# Substitutions in a minibinder against a Bacteroidales DUF1810 protein

The target was a DUF1810 domain-containing protein from Bacteroidales, and the binder a helical protein of 82 residues. Structures and outcomes were computed: effects on binding were predictions from modelled interfaces, and none was measured.

Target sequence: MNNIGTNNMILTKYKEYVTKYNLKRFVNAHRNVYASALKEIQAGKKQSHWMWYIFPQLHGLGHSSNSNYYGIIDRDKAIMFLHHPVLGKKLWEITMAMLAIDEKSADEILGGINALKFRSSMTLFNAVFPDNIFAEALHKFYDGKKMSAHWRC

Starting binder: SEEAHKKMEKLLEEILEDIEKGKKLKDPKELKKALAKVEEKIDKVWEIRSQEAEVKGSISDAIWEVLNEVYRFKKFVEKKSQ

The predicted pose of the binder on its target:
Amino acid sequence: MNNIGTNNMILTKYKEYVTKYNLKRFVNAHRNVYASALKEIQAGKKQSHWMWYIFPQLHGLGHSSNSNYYGIIDRDKAIMFLHHPVLGKKLWEITMAMLAIDEKSADEILGGINALKFRSSMTLFNAVFPDNIFAEALHKFYDGKKMSAHWRC
Amino acid sequence: SEEAHKKMEKLLEEILEDIEKGKKLKDPKELKKALAKVEEKIDKVWEIRSQEAEVKGSISDAIWEVLNEVYRFKKFVEKKSQ
């Protein structure tokens, strides 16, 4: 392989990395649904459909097309989500809104299925950034218990 | 940019200093004012962050560490304000 071939391989790997860890689908979804999601949580009850985009979980935990399309494939993508200027800020903001709700369980706020998704999401981000507000959410709503499925991934 | 990094670092340092000073206050009204100042500065950090396409990973990590301290300070203020 020559210098031209090596440069093409480096550019190709960069494009694959950008495509693999591309967060545009989340940014686009947030543009449409984030304001409603925050308002509903601040009022103490989820009313519309936004769980997949706002509280993403590890890829491979669900069987739906949404769980596959919006699944976070690995640790590096979870880090990129947290470091993203829009997605990181909004995740922090809405997690703080969840933590501000008193005297309601996650089930009462989100519904039973979505409470499991929230636990999974907090487990994912706690694994990436421990001893942070994600751990606080796990303590408040789940007595510190993590989703066991993340241990196998 | 280096200017944005320096501004964010300065704000993050100020937030931590404001939290430490705030923890020494005894009056609930003064505690709430200290928290509001901290929250205003964190909003400024996010505003600067949103204007930068890329930042060093160390600054992104620092932002999240300070956010955790802001949350803990908020809980402290709530507890003292009861």
């Amino acid at each position: 392989m020559n210098n031209i071939g090596t440069n093409n391989m480096i550019l190709t790997k960069y494009k694959e990395y950008v495509t693999k860890y591309n967060l545009k689908r989340f940014v686009n979804a947030h543009r449409n649904v984030y304001a409603s999601a925050l308002k509903e949580i601040q009022a103490g009850k989820k009313q519309s459909h936004w769980m997949w985009y706002i509280f993403p979980q590890l890829h491979g935990l669900g069987h739906s097309s949404n769980s596959n399309y919006y699944g976070i494939i690995d640790r590096d993508k979870a880090i990129m989500f947290l470091h993203h200027p829009v997605l990181g800020k909004k995740l922090w903001e809405i997690t703080m809104a969840m933590l501000a709700i008193d005297e309601k369980s996650a089930d009462e706020i989100l519904g039973g299925i979505n409470a499991l998704k929230f636990r999974s999401s907090m487990t994912l981000f706690n694994a990436v950034f421990p001893d942070n507000i994600f751990a606080e959410a796990l303590h408040k709503f789940y007595d510190g218990k993590k989703m066991s499925a993340h241990w196998r991934c | 940019s280096e200017e944005a990094h320096k501004k964010m670092e300065k704000l993050l340092e100020e937030i931590l200093e404001d939290i430490e000073k705030g923890k020494k206050l005894k009056d609930p009204k003064e505690l709430k004012k200290a928290l509001a100042k901290v929250e205003e500065k964190i909003d400024k950090v996010w505003e600067i962050r949103s204007q930068e396409a890329e930042v060093k990973g160390s600054i992104s990590d620092a932002i999240w560490e300070v956010l955790n301290e802001v949350y803990r300070f908020k809980k402290f203020v709530e507890k003292k304000s009861q």

The site combined helical residues (Leu82, His83, Gly88, Lys89, Trp92, Met96, Leu99, Ala100, Ile133, Phe134, Glu136) with loop residues (His84, Pro85, Phe129, Asp131, Asn132), and the binder met it with its second and third helices. Residues named here from 82 upward are the target's; lower numbers are the binder's. Each variant was built on and compared with the working design, the best so far, and was discarded unless it improved on it.

## 1. Positions 61 and 70

Asparagine in place of Asp61 and isoleucine in place of Val70, both on helix 3, made binding more likely, by the model. Neutral Asn61 kept the hydrogen bond to the target's His83 and also lay against Phe129, which the binder's Glu65 ceased to touch. Neither residue at position 70 made lasting contact. Both substitutions entered the working design, their separate effects unknown.

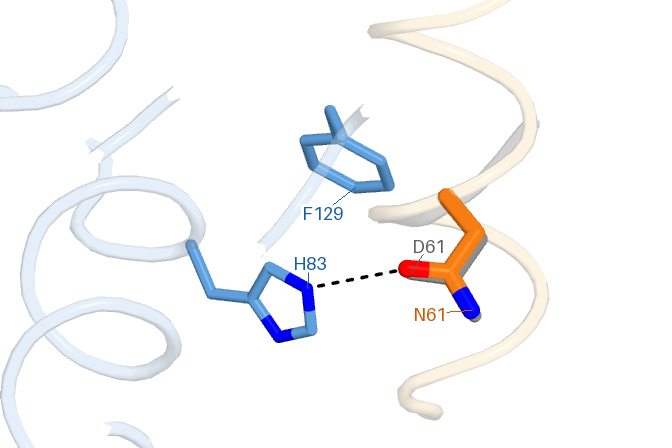
Asparagine in place of Asp61 near His83 and Phe129, with the old side chain gray, the new one orange and target residues blue. These views use one predicted model apiece and draw its polar contacts as dashes; the text follows the consensus of the predictions, so the two can differ.

## 2. Positions 50 and 71

Aspartate in place of Ser50, with leucine in place of Tyr71, was expected to hurt greatly. Ser50, on helix 2, had only grazed Pro85, whereas Tyr71, on helix 3, had covered Met96, Leu99, Ile133 and Glu136. The model could not place the variant reliably. Leucine may have been too small for that largely hydrophobic patch, though the added charge could also have mattered.

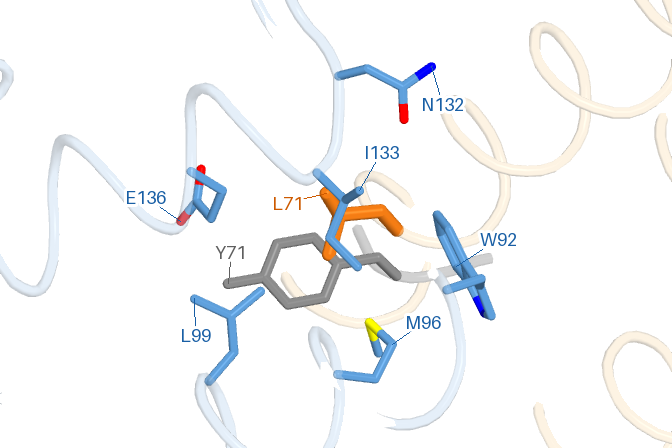
Leucine in place of Tyr71, with the target's Met96, Leu99, Ile133 and Glu136.

## 3. Positions 50 and 64

With glycine in place of Ser50 and glutamate in place of Trp64, the binder was far less likely to bind, by the model, and had no dependable orientation. Trp64, on helix 3, had nestled among Leu82, Gly88, Trp92, Phe129, Ile133 and Phe134, hydrogen-bonding to the Leu82 backbone. A carboxylate probably suited this nonpolar pocket poorly, and glycine may have weakened helix 2.

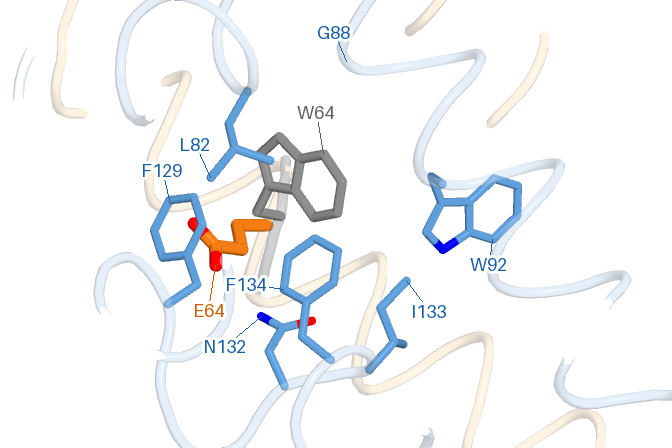
Glutamate in place of Trp64, laid onto the earlier pose, among the target's Leu82, Trp92, Phe129 and Phe134.

## 4. Positions 68 and 71

Isoleucine in place of Asn68 and phenylalanine in place of Tyr71 were together expected to hurt severely. Asn68 had hydrogen-bonded to the backbone of Asp131 and rested against Asn132. Isoleucine's side chain cannot form such a bond, and phenylalanine lacks tyrosine's hydroxyl. No credible complex emerged, and either loss might have been responsible.

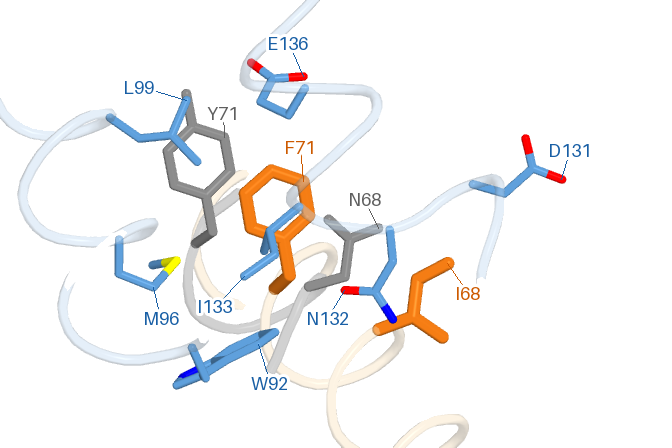
Phenylalanine in place of Tyr71 and isoleucine in place of Asn68, near the target's Met96, Asp131, Asn132 and Ile133.

## 5. Positions 67 and 71

The model judged binding much less likely with isoleucine in place of Leu67 and lysine in place of Tyr71. Leu67, on helix 3, had leaned on the target's Trp92, a fit that β-branching could have spoiled, while lysine exchanged an aromatic face for a flexible, charged chain. The variant's placement was too uncertain to check either idea.

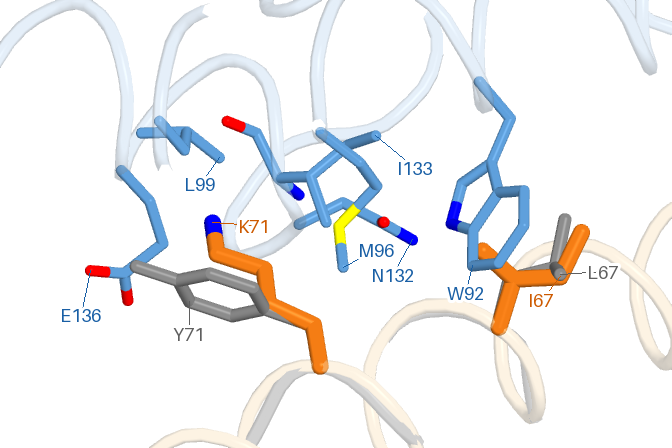
Lysine in place of Tyr71 and isoleucine in place of Leu67, laid onto the earlier pose, near the target's Trp92, Met96 and Leu99.

## 6. Position 72

Glutamate in place of Arg72, on helix 3, was expected to hurt. Arginine had formed a salt bridge with the target's Glu136, and the substitution brought two negative charges together instead. The binder's Lys75 took up the bridge, but apparently did not make up for the repulsion.

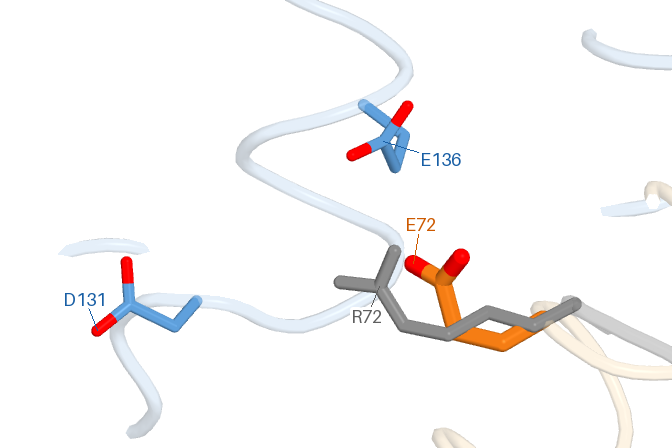
Glutamate in place of Arg72, beside the target's Asp131 and Glu136.

## 7. Positions 65 and 67

A variant carrying asparagine in place of Glu65 and tryptophan in place of Leu67 was far less likely to bind, by the model. Glu65 had merely brushed Asn132, so suspicion fell on the bulky indole, which may have crowded the target's Trp92. Without a trustworthy complex, this remained conjecture.

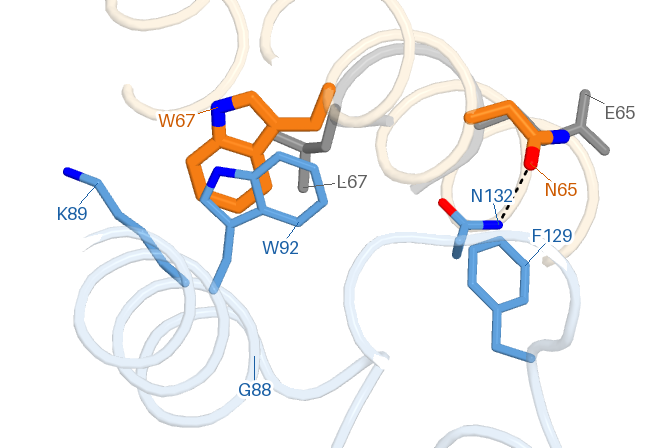
Tryptophan in place of Leu67 and asparagine in place of Glu65, near the target's Trp92, Phe129 and Asn132.

## 8. Position 39

Phenylalanine in place of Glu39, on helix 2, was expected to help. Glutamate had made no persistent contact, but the new ring settled against the target's Trp92, plausibly burying more nonpolar surface. The binder's Ile70 now also reached Trp92, and its Lys74 met Met96. Although the Arg72 salt bridge lapsed, Phe39 joined the working design.

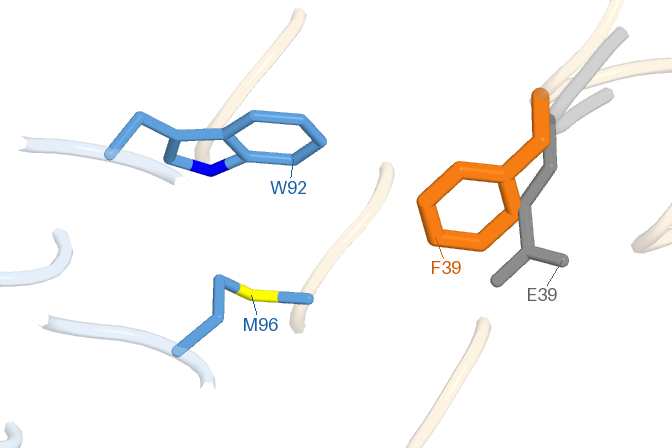
Phenylalanine in place of Glu39, with the target's Trp92 and Met96.

## 9. Positions 67 and 71

Binding became far less likely, by the model, with arginine in place of Leu67 and methionine in place of Tyr71. No convincing arrangement was found. Arginine introduced charge where leucine had met Trp92, and methionine, although hydrophobic, offered no flat ring to Met96, Leu99 and Ile133; either could have been costly.

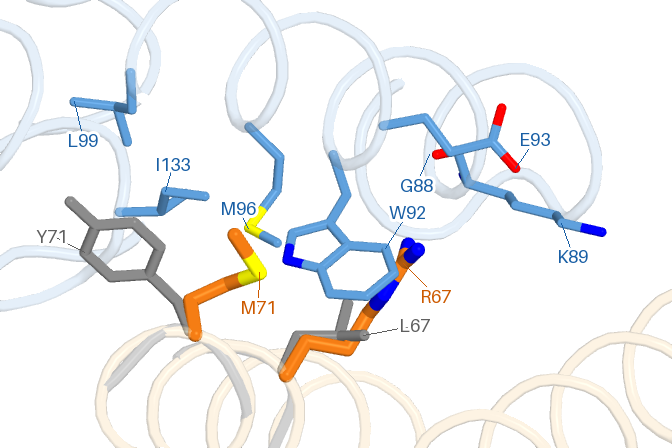
Methionine in place of Tyr71 and arginine in place of Leu67, laid onto the earlier pose, near the target's Trp92, Met96 and Ile133.

## 10. Positions 46 and 49

On helix 2, lysine in place of Trp46 and phenylalanine in place of Arg49 were expected to hurt badly. Trp46 had spanned Pro85, Gly88 and Lys89, while Arg49 had touched Pro85 and hydrogen-bonded to the His83 backbone. The variant could not be positioned with confidence. Phenylalanine could not supply that bond, and the new lysine may have been repelled by the target's Lys89.

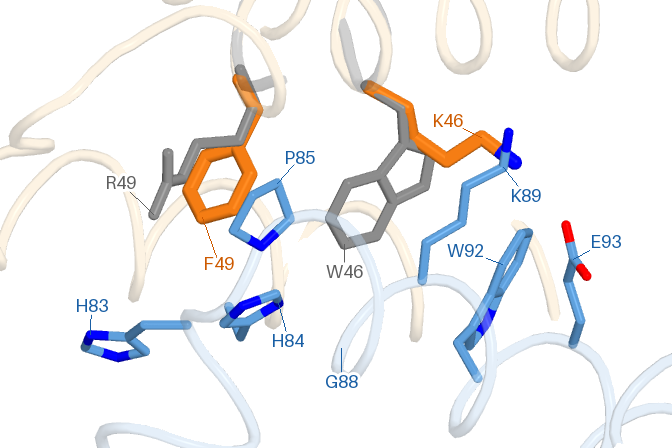
Lysine in place of Trp46 and phenylalanine in place of Arg49, laid onto the earlier pose, near the target's His83, Pro85 and Lys89.

## 11. Position 46

Phenylalanine in place of Trp46 left the modelled likelihood of binding essentially unchanged. The smaller ring kept contact with Lys89 but gave up Pro85 and Gly88, and the binder's Lys74 left Met96. Tryptophan's extra reach therefore seemed dispensable, although Trp46 stayed in the working design.

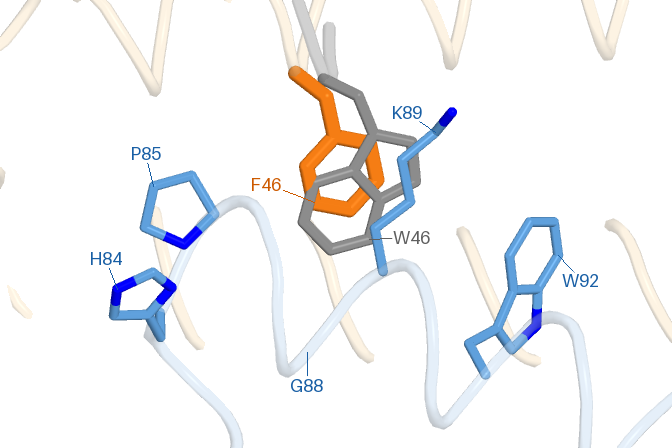
Phenylalanine in place of Trp46, with the target's Pro85, Gly88 and Lys89.

## 12. Positions 71 and 72

The pairing of glutamate in place of Tyr71 with asparagine in place of Arg72 was expected to do great harm. By then Arg72 only skimmed Asp131 and Glu136, so losing the tyrosine's broad contact seemed the likelier cause, though the complex was too poorly defined to tell.

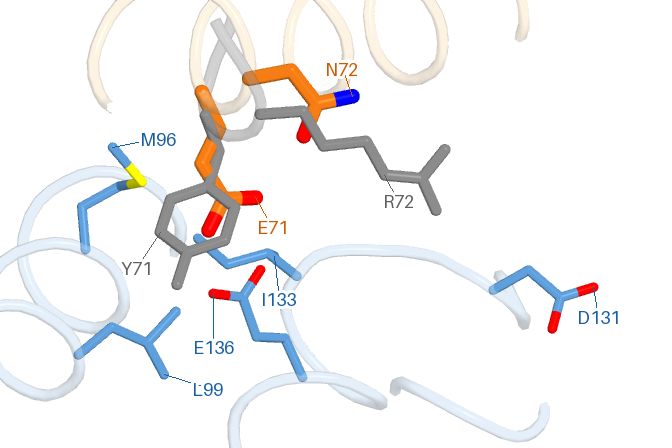
Glutamate in place of Tyr71 and asparagine in place of Arg72, near the target's Met96, Ile133 and Glu136.

## 13. Positions 49 and 72

Glutamate in place of Arg49 and lysine in place of Arg72 made the design much less likely to bind, by the model. Glu49 lost the hydrogen bond to the His83 backbone and scarcely reached His83 or Pro85, while Lys72 held no contact. The binder moved, with Trp46 trading Gly88 for Trp92. Removing the hydrogen-bond donor at position 49 was a plausible, though not isolated, cause.

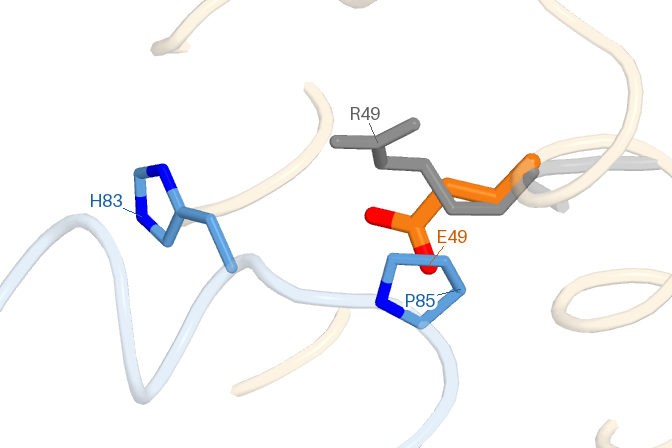
Glutamate in place of Arg49 near the target's His83 and Pro85, with the old binder laid onto the new pose.

## 14. Position 71

On its own, glutamate in place of Tyr71 was expected to hurt greatly. The model found no settled complex, so this substitution sufficed without any change at position 72. It probably stripped the aromatic cover from Met96, Leu99 and Ile133 while bringing a like charge toward Glu136.

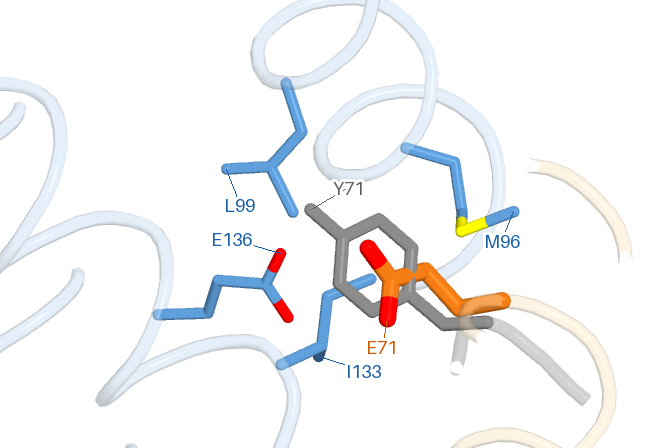
Glutamate in place of Tyr71, with the target's Met96, Leu99, Ile133 and Glu136.

## 15. Positions 60 and 63

With leucine in place of Ser60 and glutamine in place of Ile63, both on helix 3, the binder was far more likely to bind, by the model. Leucine met His83 as serine had, but with more nonpolar surface; position 63 stayed clear of the target. Elsewhere Phe39 reached Met96 as Lys74 left it, the binder's Ile42 met Trp92, and the Arg72 salt bridge returned. The gain may thus have reflected better overall seating. Both substitutions were carried forward, and neither could take sole credit.

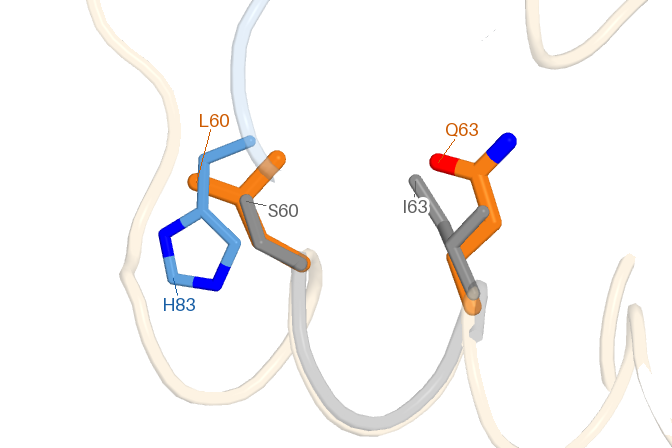
Leucine in place of Ser60 and glutamine in place of Ile63, with the target's His83.

## 16. Position 60

Glutamate in place of Leu60 was expected to hurt heavily. It still lay against His83 and even added a hydrogen bond, so the contacts did not explain the result. Perhaps removing water from a carboxylate cost more than the bond repaid, a penalty that neutral serine and leucine largely escaped.

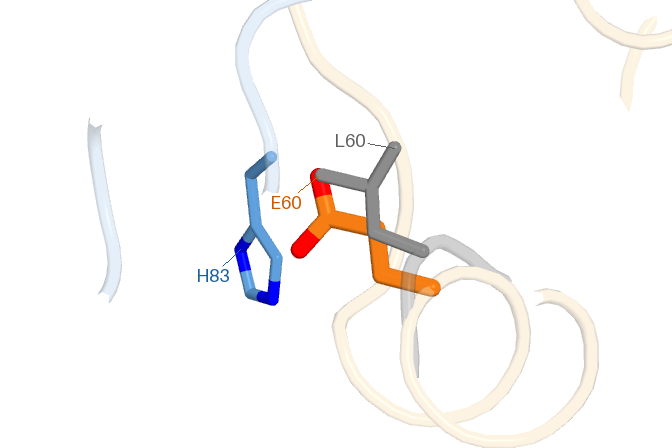
Glutamate in place of Leu60, beside the target's His83.

## 17. Positions 67 and 68

Phenylalanine in place of Leu67, with tyrosine in place of Asn68, left binding far less likely, by the model. Phe67 still touched Trp92, but the backbone hydrogen bond from position 67 to that residue vanished. Tyr68 spread over Asp131, Asn132, Ile133 and Glu136 and hydrogen-bonded to Glu136, while Trp64 gained contact with Ile133. However, Asn68's bonds to the Asp131 and Ile133 backbone were lost, as was the Arg72 salt bridge. Broader contact apparently did not compensate for these polar interactions.

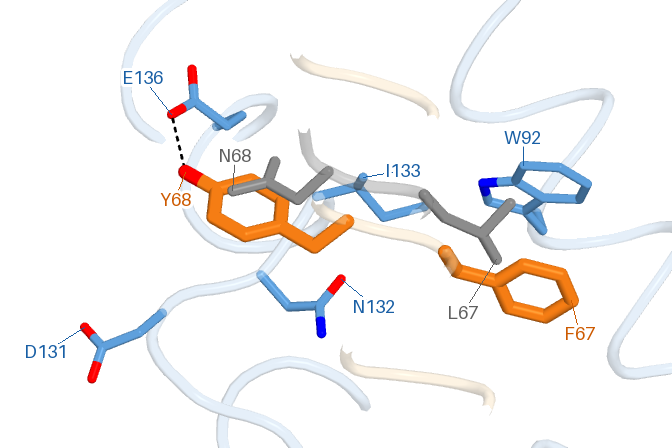
Tyrosine in place of Asn68 and phenylalanine in place of Leu67, near the target's Trp92, Asp131, Ile133 and Glu136.

## The final design and the target's preferences

The best design overall was variant 15, which differed from the start by Phe39, Leu60, Asn61, Gln63 and Ile70. By the model, it was far more likely to bind than the starting design, and its interface was confidently predicted.

Final binder: SEEAHKKMEKLLEEILEDIEKGKKLKDPKELKKALAKVFEKIDKVWEIRSQEAEVKGSILNAQWEVLNEIYRFKKFVEKKSQ

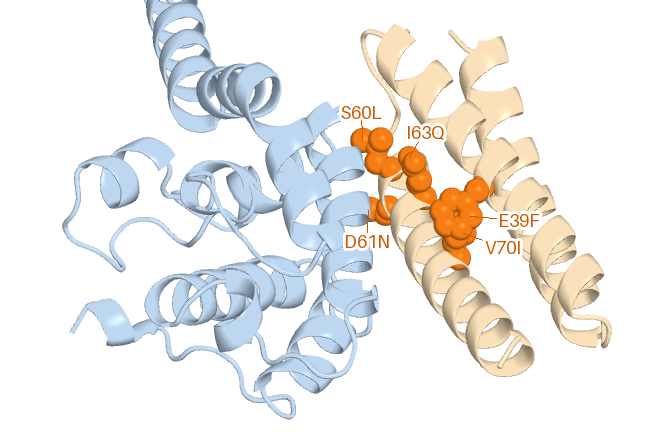
The final complex, with the target pale blue, the binder pale orange and side chains differing from the start as orange spheres.

The predictions favored a hydrophobic centre: Phe39, Ile42, Leu67 and Ile70 around the target's Trp92, Trp64 in the pocket by Leu82 and Phe134, and Tyr71 over Met96, Leu99 and Ile133. Position 46 accepted either tryptophan or phenylalanine. Around this centre they favored hydrogen-bond donors for the target's backbone at Arg49 and Asn68, neutral Leu60 and Asn61 beside His83, and positive Arg72 facing Glu136.

The clearest things to avoid, each tested singly, were glutamates at positions 60, 71 and 72. Every variant that replaced Arg49, Trp64, Leu67, Asn68 or Tyr71 was also predicted to fare far worse, although only Tyr71 among these was changed alone. An added hydrogen bond or a wider contact did not by itself make predicted binding more likely.